# Antibody swaps at a helical site on an HxlR-type protein

A helix-borne lysine, set among hydrophobic side chains on a surface that also carried several glutamates, distinguished this site. The target was an HTH hxlR-type domain-containing protein from Lactobacillales, and the binder was an antibody Fv. All structures and binding outcomes here were computed, and none should be taken as an experimental finding.

Target sequence: MEKERCLRELALPLLGKWSIFIVLTLSEEEMYFAQLEREIGMISRKMLSQTLNDLIEIHIVYKKGESSTGQKTYYGLTPLGKSLLPHVYGLKNWMIANEEFLRKK

Starting design: VH: EVQLVQSGAEVKKPGESLKISCKGSGYDFTYFDIGWVRQMPGKGLEWMGIIYILGSIIRYSPSFQGQVTISADKSITTAYLQWSSLKASDTAMYYCARAGYFLSRYFKYWGQGTLVTVSS VL: DIVMTQTPLSSPVTLGQPASISCRSSQSLLGLDGFNKLSWLQQRPGQPPRLLIYKGSLRKSGVPDRFSGSGAGTDFTLKISRVEAEDVGVYYCMQDLELPFTFGGGTKVEIK

Here is the predicted structure of the unmutated complex.
Amino acid sequence: MEKERCLRELALPLLGKWSIFIVLTLSEEEMYFAQLEREIGMISRKMLSQTLNDLIEIHIVYKKGESSTGQKTYYGLTPLGKSLLPHVYGLKNWMIANEEFLRKK
Amino acid sequence: EVQLVQSGAEVKKPGESLKISCKGSGYDFTYFDIGWVRQMPGKGLEWMGIIYILGSIIRYSPSFQGQVTISADKSITTAYLQWSSLKASDTAMYYCARAGYFLSRYFKYWGQGTLVTVSS
Amino acid sequence: DIVMTQTPLSSPVTLGQPASISCRSSQSLLGLDGFNKLSWLQQRPGQPPRLLIYKGSLRKSGVPDRFSGSGAGTDFTLKISRVEAEDVGVYYCMQDLELPFTFGGGTKVEIK
């Protein structure tokens, strides 16, 4: 049998500082690299590129277009990536419901 | 294309009830939040409240708590604003607006507005 | 509640000249994500508001580049580099850092 990656290694691309923000940013439309950089803000170009590649490797994000021809590269969510969105939105809902406790000093 | 289409203008008398609607299309209605904004004649904008559609969680501005009811029906992708007993001071333009993506609460898309006129 | 104060109340401007609108908040709008939770809206006569600028300085897609937002913390500015006839209307700032969300009082931009 070929080697199988453990679930922890498959999860690492999703657990990065920026991973869920990138998924959410792509939730409505494809974006160019520069658009993603601006929307997320405090991410370096190196980190954005690395995180996108990690998400592509686990089939959450796709890349479209060729930079060698002057075409801008677009990124978007695969069908698998879109299937992650309900779980991320569930986390948002949990945070809203528990906001009082999350804000305690 | 994201669109918010509001119900038509209303002319009412004090004491009557009213429910106005905001139908969202071109996006997944369940995962984005809808806010309501009042603009009295010749005045600025006032935030009335927001509904977090997924969990049906509603947050009112203190100025509007108990004055209106915000609700939604996910099956027809529609949010509502309603009064049980209108007052002449409720005469205003009412806008619905959709928030941006997750944890972004700025209003990215706006409905066309519903003019409510309350006079005896 | 966060109080949002806009100046000037009215800004008559000659066509092709710049306009500058100020918004000041009663407390910092800087969020934990490093973005200022400040939006700029335009309301043309007889129309609903529309978003111009979000997160303090990011321009919404389709908004002309003559509109720019700047500032941080408690002091924010919307600039129109060259005012056009279609820019006539009332401009509002809005904070979305905490509930209740609050708007500035508005600045009317008009051609003199």

Binder residues are marked VH or VL and numbered sequentially along each chain; unmarked residues belong to the target. Each design was made from, and compared with, the incumbent, the best design up to that point.

## CDR-H3 and CDR-L1

Swapping VH phenylalanine 102 to glycine gave a binder predicted to be tighter than the start, and it became the incumbent. The ring had rested against Leu24, Tyr89 and Lys92, whereas the glycine backbone hydrogen-bonded to Tyr89 and Lys92, and VH Tyr101 gained contact with Thr25. Removing the side chain probably let the loop approach the helix more closely.

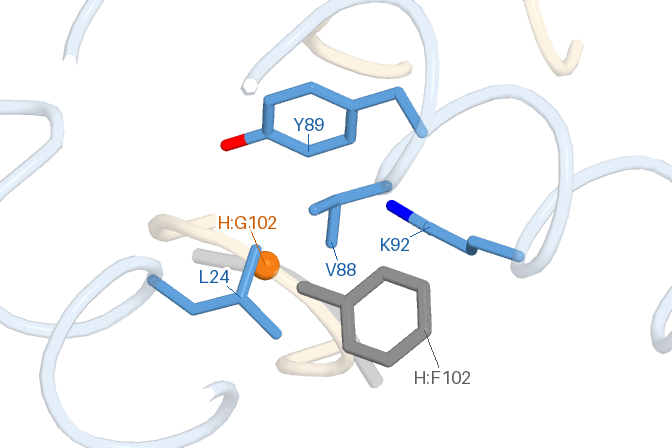
VH phenylalanine 102 to glycine beside Leu24, Tyr89 and Lys92, with the old residue gray, the new one orange and target residues blue. Only one of the repeated predictions is pictured each time, with dashes for its possible hydrogen bonds; the text counts only contacts that most of the models share.

Applied together, VH glycine 55 to alanine and VH tyrosine 101 to alanine were predicted to be about neutral, so the incumbent stayed. VH Ala55 traded a backbone hydrogen bond to Asn93 for packing. VH Ala101 lost the tyrosine's packing and its hydrogen bond to Glu39, although new contacts from VH Leu103 to Phe21 and Leu24 may have compensated.

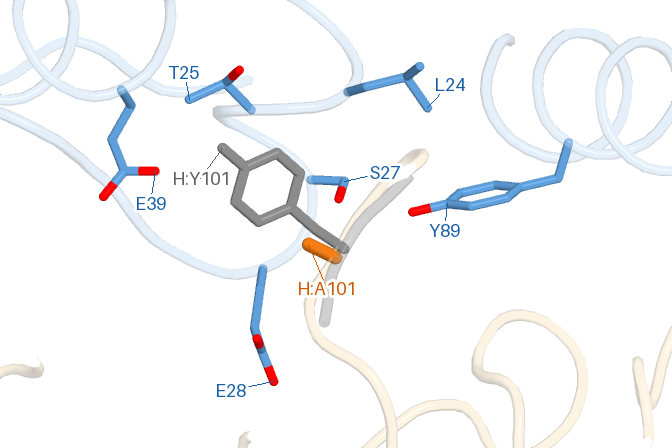
VH tyrosine 101 to alanine, near target Leu24, Thr25 and Glu39.

The next design combined VH tyrosine 101 to proline with VL phenylalanine 35 to histidine and was modelled as a tighter binder; both swaps were kept. The proline only grazed the target, while VH Leu103 reached Phe21. Where VL Phe35 had simply lain against Glu39, Ile40 and Gly41, histidine hydrogen-bonded to the backbone of Glu39 and Ile40. A polar ring plausibly suited this exposed main chain, though neither swap was tested alone.

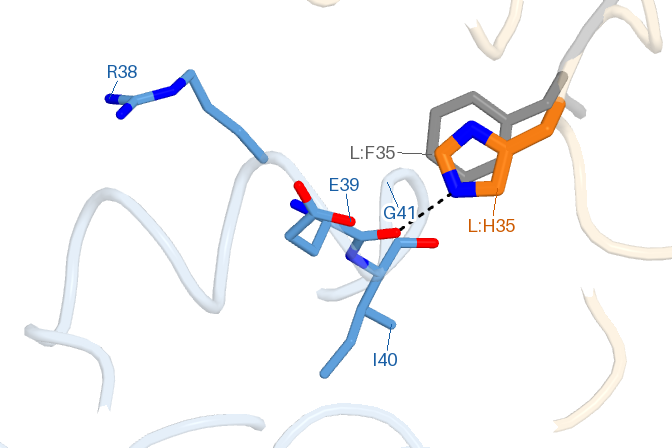
VL phenylalanine 35 to histidine, beside target Arg38 to Gly41.

## Charged contacts at Glu28 and Lys92

With VH arginine 105 to glutamine and VH lysine 108 to tyrosine, the predicted binding outlook was negative. Neither residue at VH 105 engaged the target steadily, but the tyrosine gave up the lysine's salt bridge to Glu28, a likely cost. VH Gly102 also lost its bond to Tyr89, and VH Leu103 its contact with Phe21.

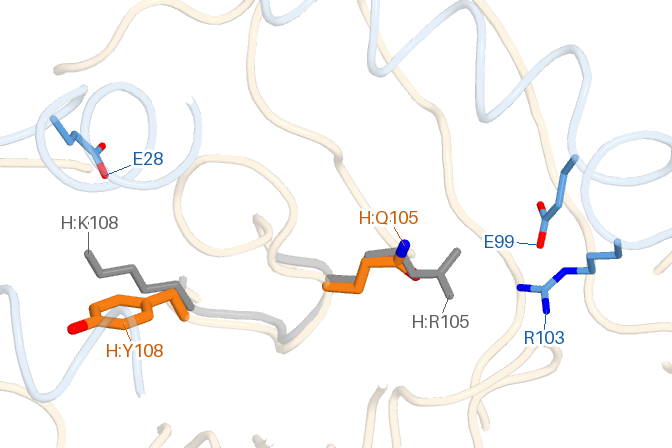
VH arginine 105 to glutamine and VH lysine 108 to tyrosine, with target Glu28, Glu99 and Arg103.

For VH aspartate 33 to arginine, computed binding deteriorated sharply. The aspartate had formed a salt bridge with Lys92, and the variant could not be placed reliably on the target. Its contacts were therefore unknown, but a bulky positive side chain facing a lysine would be expected to repel it.

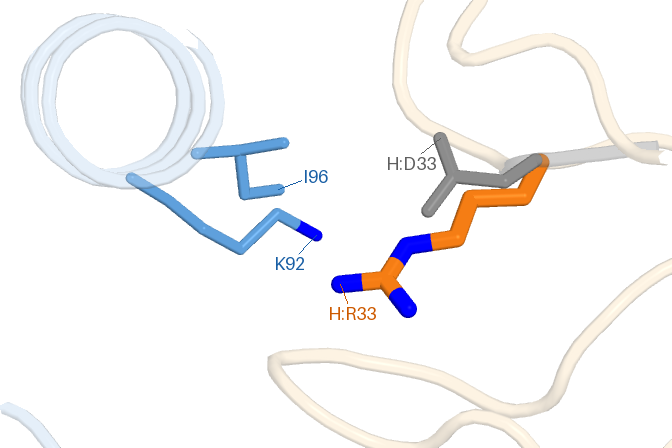
VH aspartate 33 to arginine, with target Lys92 and Ile96.

## The hydrophobic patch around Leu24

When VH leucine 103 to phenylalanine accompanied VL leucine 32 to serine, predicted binding improved, giving a new incumbent. The phenylalanine kept the leucine's contacts with Phe21, Leu24 and Lys92 and extended to Met95, suggesting that it filled the patch more completely. VL Ser32 merely brushed Met42, where leucine had made no lasting contact; its contribution was not isolated.

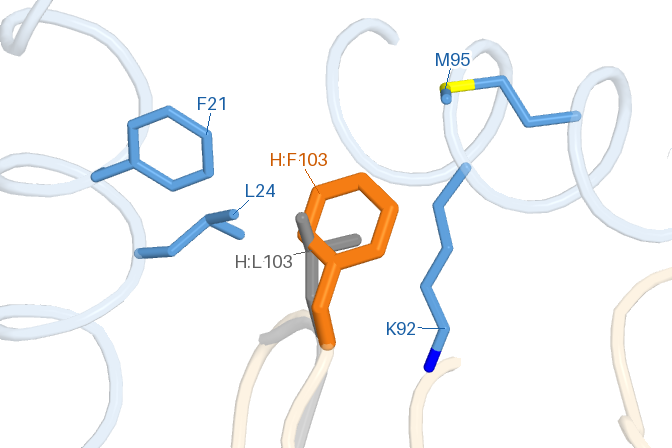
VH leucine 103 to phenylalanine, among target Phe21, Leu24, Lys92 and Met95.

VH leucine 54 to glutamine with VH glycine 102 to glutamine gave a binder predicted to be far looser than the incumbent. The glutamines made new hydrogen bonds to Asn93 and Thr25, respectively, but the backbone bonds from VH Gly55 to Asn93 and from VH 102 to Tyr89 disappeared. Flexible polar side chains were apparently poor substitutes for close backbone contact.

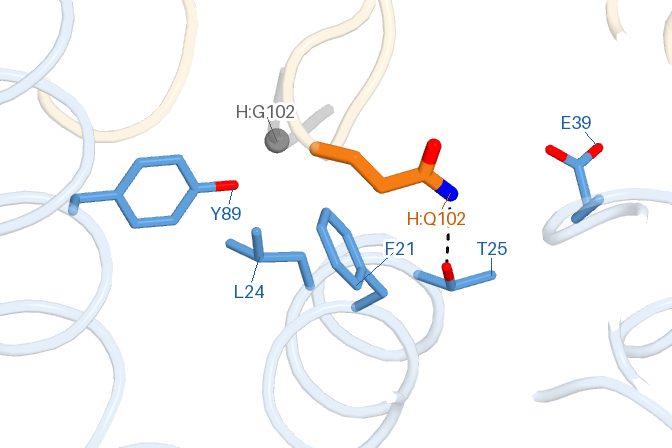
VH glycine 102 to glutamine, near target Leu24, Thr25 and Tyr89.

## The helix end from Arg38 to Gly41

Applied to the incumbent, VH tyrosine 109 to arginine and VL histidine 35 to tyrosine were predicted to be strongly detrimental. VH 109 lost a marginal contact with Glu28. VL Tyr35 bonded to the backbone of Arg38 instead of Glu39 and Ile40, while Glu39 lost its salt bridge to VL Lys55 and its packing with VL Leu58. The longer side chain may have displaced this edge of the interface.

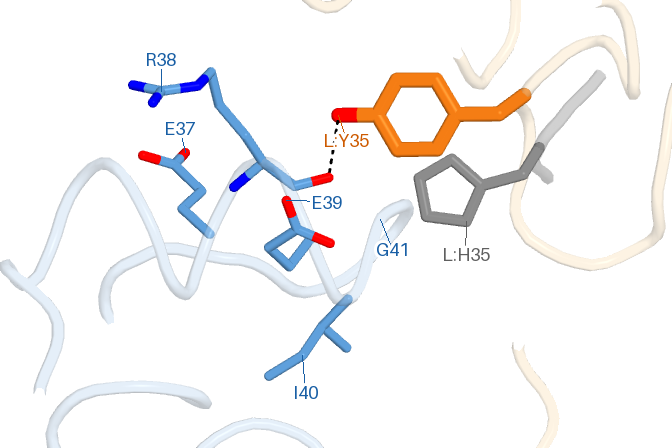
VL histidine 35 to tyrosine, beside target Glu37 to Gly41.

Another design paired VL serine 32 to lysine with VL histidine 35 to tyrosine and was modelled as a looser binder. The lysine, like the serine, only skimmed Met42. The tyrosine again exchanged the histidine's hydrogen bonds for bonding to the Arg38 backbone, making it the likelier cause.

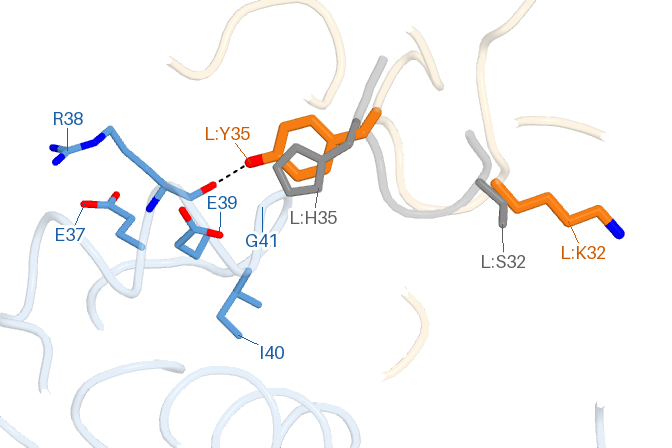
VL serine 32 to lysine and VL histidine 35 to tyrosine, with target Glu37 to Gly41.

## The VH loops between Tyr89 and Glu28

With VH tyrosine 31 to asparagine and VH glycine 102 to glutamate, the computed outlook was strongly negative. The asparagine retained contact with Tyr89 but not Pro86. The glutamate forfeited the glycine's backbone bonds and sat near Glu39, while VH Arg105 came close to Lys92, so repulsion between like charges probably added to the cost.

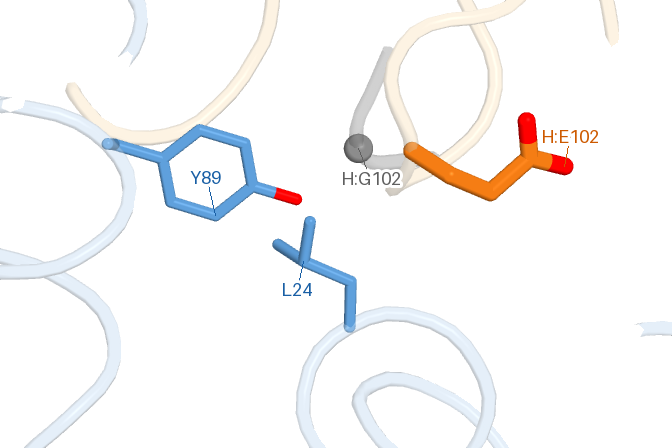
VH glycine 102 to glutamate, with target Leu24 and Tyr89.

For VH tyrosine 31 to valine with VH lysine 108 to arginine, predicted binding improved, and both swaps were carried forward. Valine kept Tyr89 and released Pro86, and packing against Asn93 passed from VH Leu54 to VH Ile57. Arginine lay against Glu28 and formed salt bridges with Glu28 and Glu29, where lysine had reached only Glu28. Its broad guanidinium group plausibly suited the adjacent acids, although valine may also have contributed.

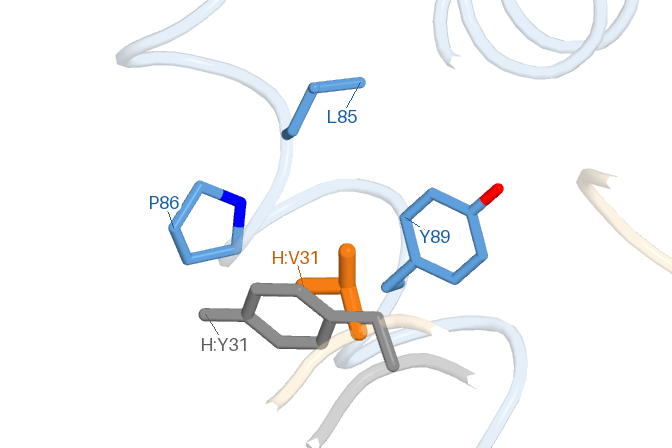
VH tyrosine 31 to valine, near target Leu85, Pro86 and Tyr89.

When VH valine 31 to tyrosine accompanied VH phenylalanine 32 to tyrosine, modelled binding worsened. VH Tyr31 regained Pro86, but the packing of VH 32 against Ser27 faded to a light touch. Among other shifts, VH Pro101 and VH Arg108 stopped packing against Glu28, which may have outweighed the contacts gained.

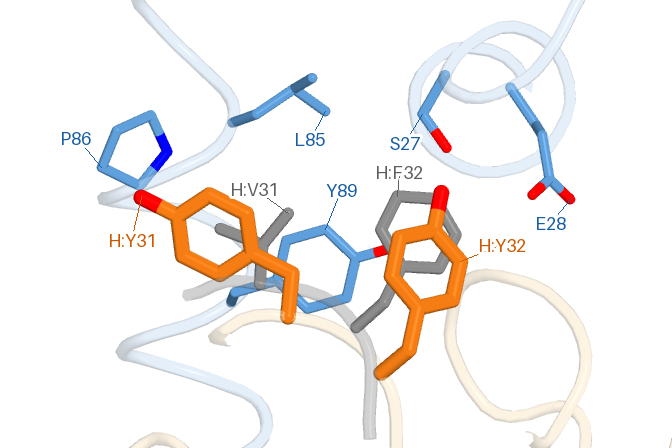
VH valine 31 to tyrosine and VH phenylalanine 32 to tyrosine, with target Ser27, Glu28, Pro86 and Tyr89.

VH phenylalanine 32 to tyrosine with VH arginine 108 to glycine gave a binder predicted to be looser than the incumbent. The tyrosine left Ser27 and hydrogen-bonded to Glu28, while glycine made no stable contact. The new bond probably could not repay the lost salt bridges to Glu28 and Glu29.

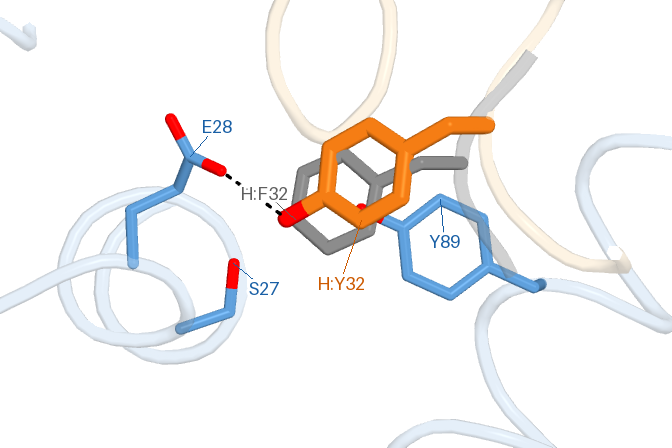
VH phenylalanine 32 to tyrosine, near target Ser27, Glu28 and Tyr89.

Applied together, VH proline 101 to histidine and VH arginine 108 to histidine were predicted to be highly detrimental. VH His101 leaned on Leu24 and Thr25 rather than Glu28, and VH His108, shorter than arginine and mostly uncharged, had no steady partner. Withdrawal of both positions from Glu28 was a plausible explanation.

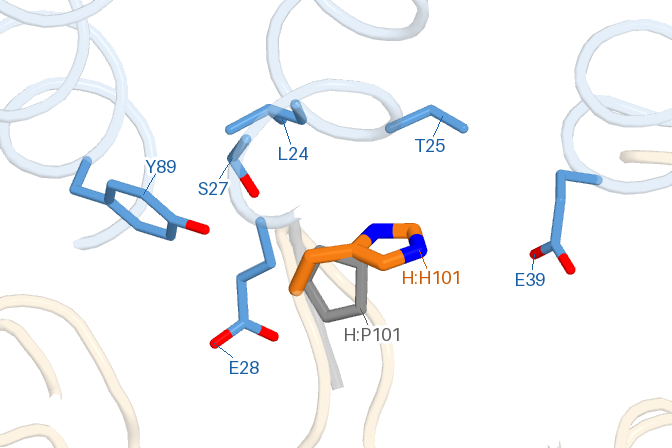
VH proline 101 to histidine, near target Leu24, Thr25 and Glu28.

## The flanks at Ile96 and Gly41

The design joining VH tyrosine 52 to leucine with VL histidine 35 to tyrosine was modelled as a looser binder. Leucine kept contact with Ile96 and added Asn93, but Ile96 lost its packing with VH Ile57 and its backbone bond to VH Arg59. VL Tyr35 rested on Gly41 without the histidine's hydrogen bonds. Either flank could have been responsible.

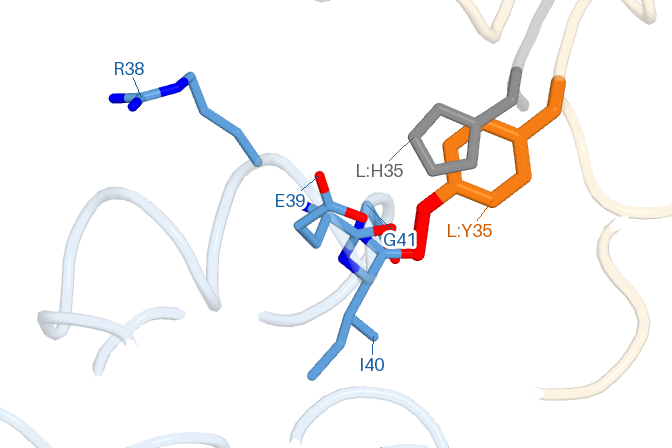
VL histidine 35 to tyrosine, beside target Arg38 to Gly41.

## The whole interface

The best design was the one that introduced VH Val31 and VH Arg108, having inherited VH Pro101, VH Gly102, VH Phe103, VL Ser32 and VL His35. It was predicted to bind far better than the start, with a confidently modelled interface.

Final design: VH: EVQLVQSGAEVKKPGESLKISCKGSGYDFTVFDIGWVRQMPGKGLEWMGIIYILGSIIRYSPSFQGQVTISADKSITTAYLQWSSLKASDTAMYYCARAGPGFSRYFRYWGQGTLVTVSS VL: DIVMTQTPLSSPVTLGQPASISCRSSQSLLGSDGHNKLSWLQQRPGQPPRLLIYKGSLRKSGVPDRFSGSGAGTDFTLKISRVEAEDVGVYYCMQDLELPFTFGGGTKVEIK

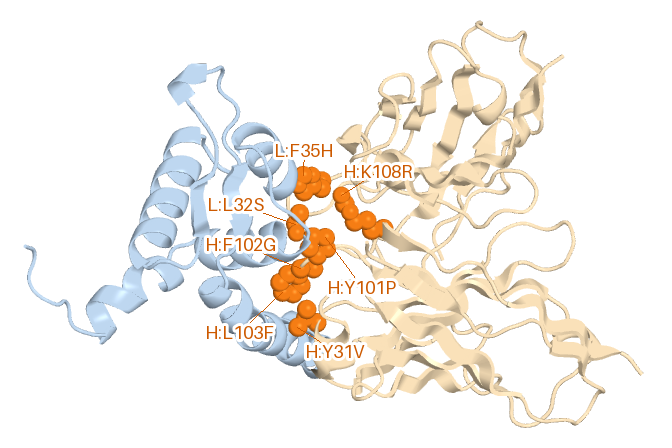
The final complex, with the target pale blue, the binder pale orange and side chains that differ from the start as orange spheres.

At the centre of the site, the predictions favored an acid at VH 33 opposite Lys92 and glycine at VH 102 for backbone bonding to Tyr89 and Lys92. Both preferences had support from single swaps. Paired swaps pointed, less certainly, to a large hydrophobic ring at VH 103, arginine at VH 108 for Glu28 and Glu29, and a compact polar ring at VL 35 for the backbone of Glu39 and Ile40. Around these, CDR-H2 covered Asn93 and Ile96, VH Arg98 paired with Glu28, and VL Tyr54 and VL Lys55 held Glu39.

The predictions disfavored designs with a positive charge at VH 33, a sizeable side chain at VH 102, an uncharged residue at VH 108, or tyrosine at VH 32 or VL 35. New side-chain hydrogen bonds generally did not make up for lost backbone bonds or salt bridges.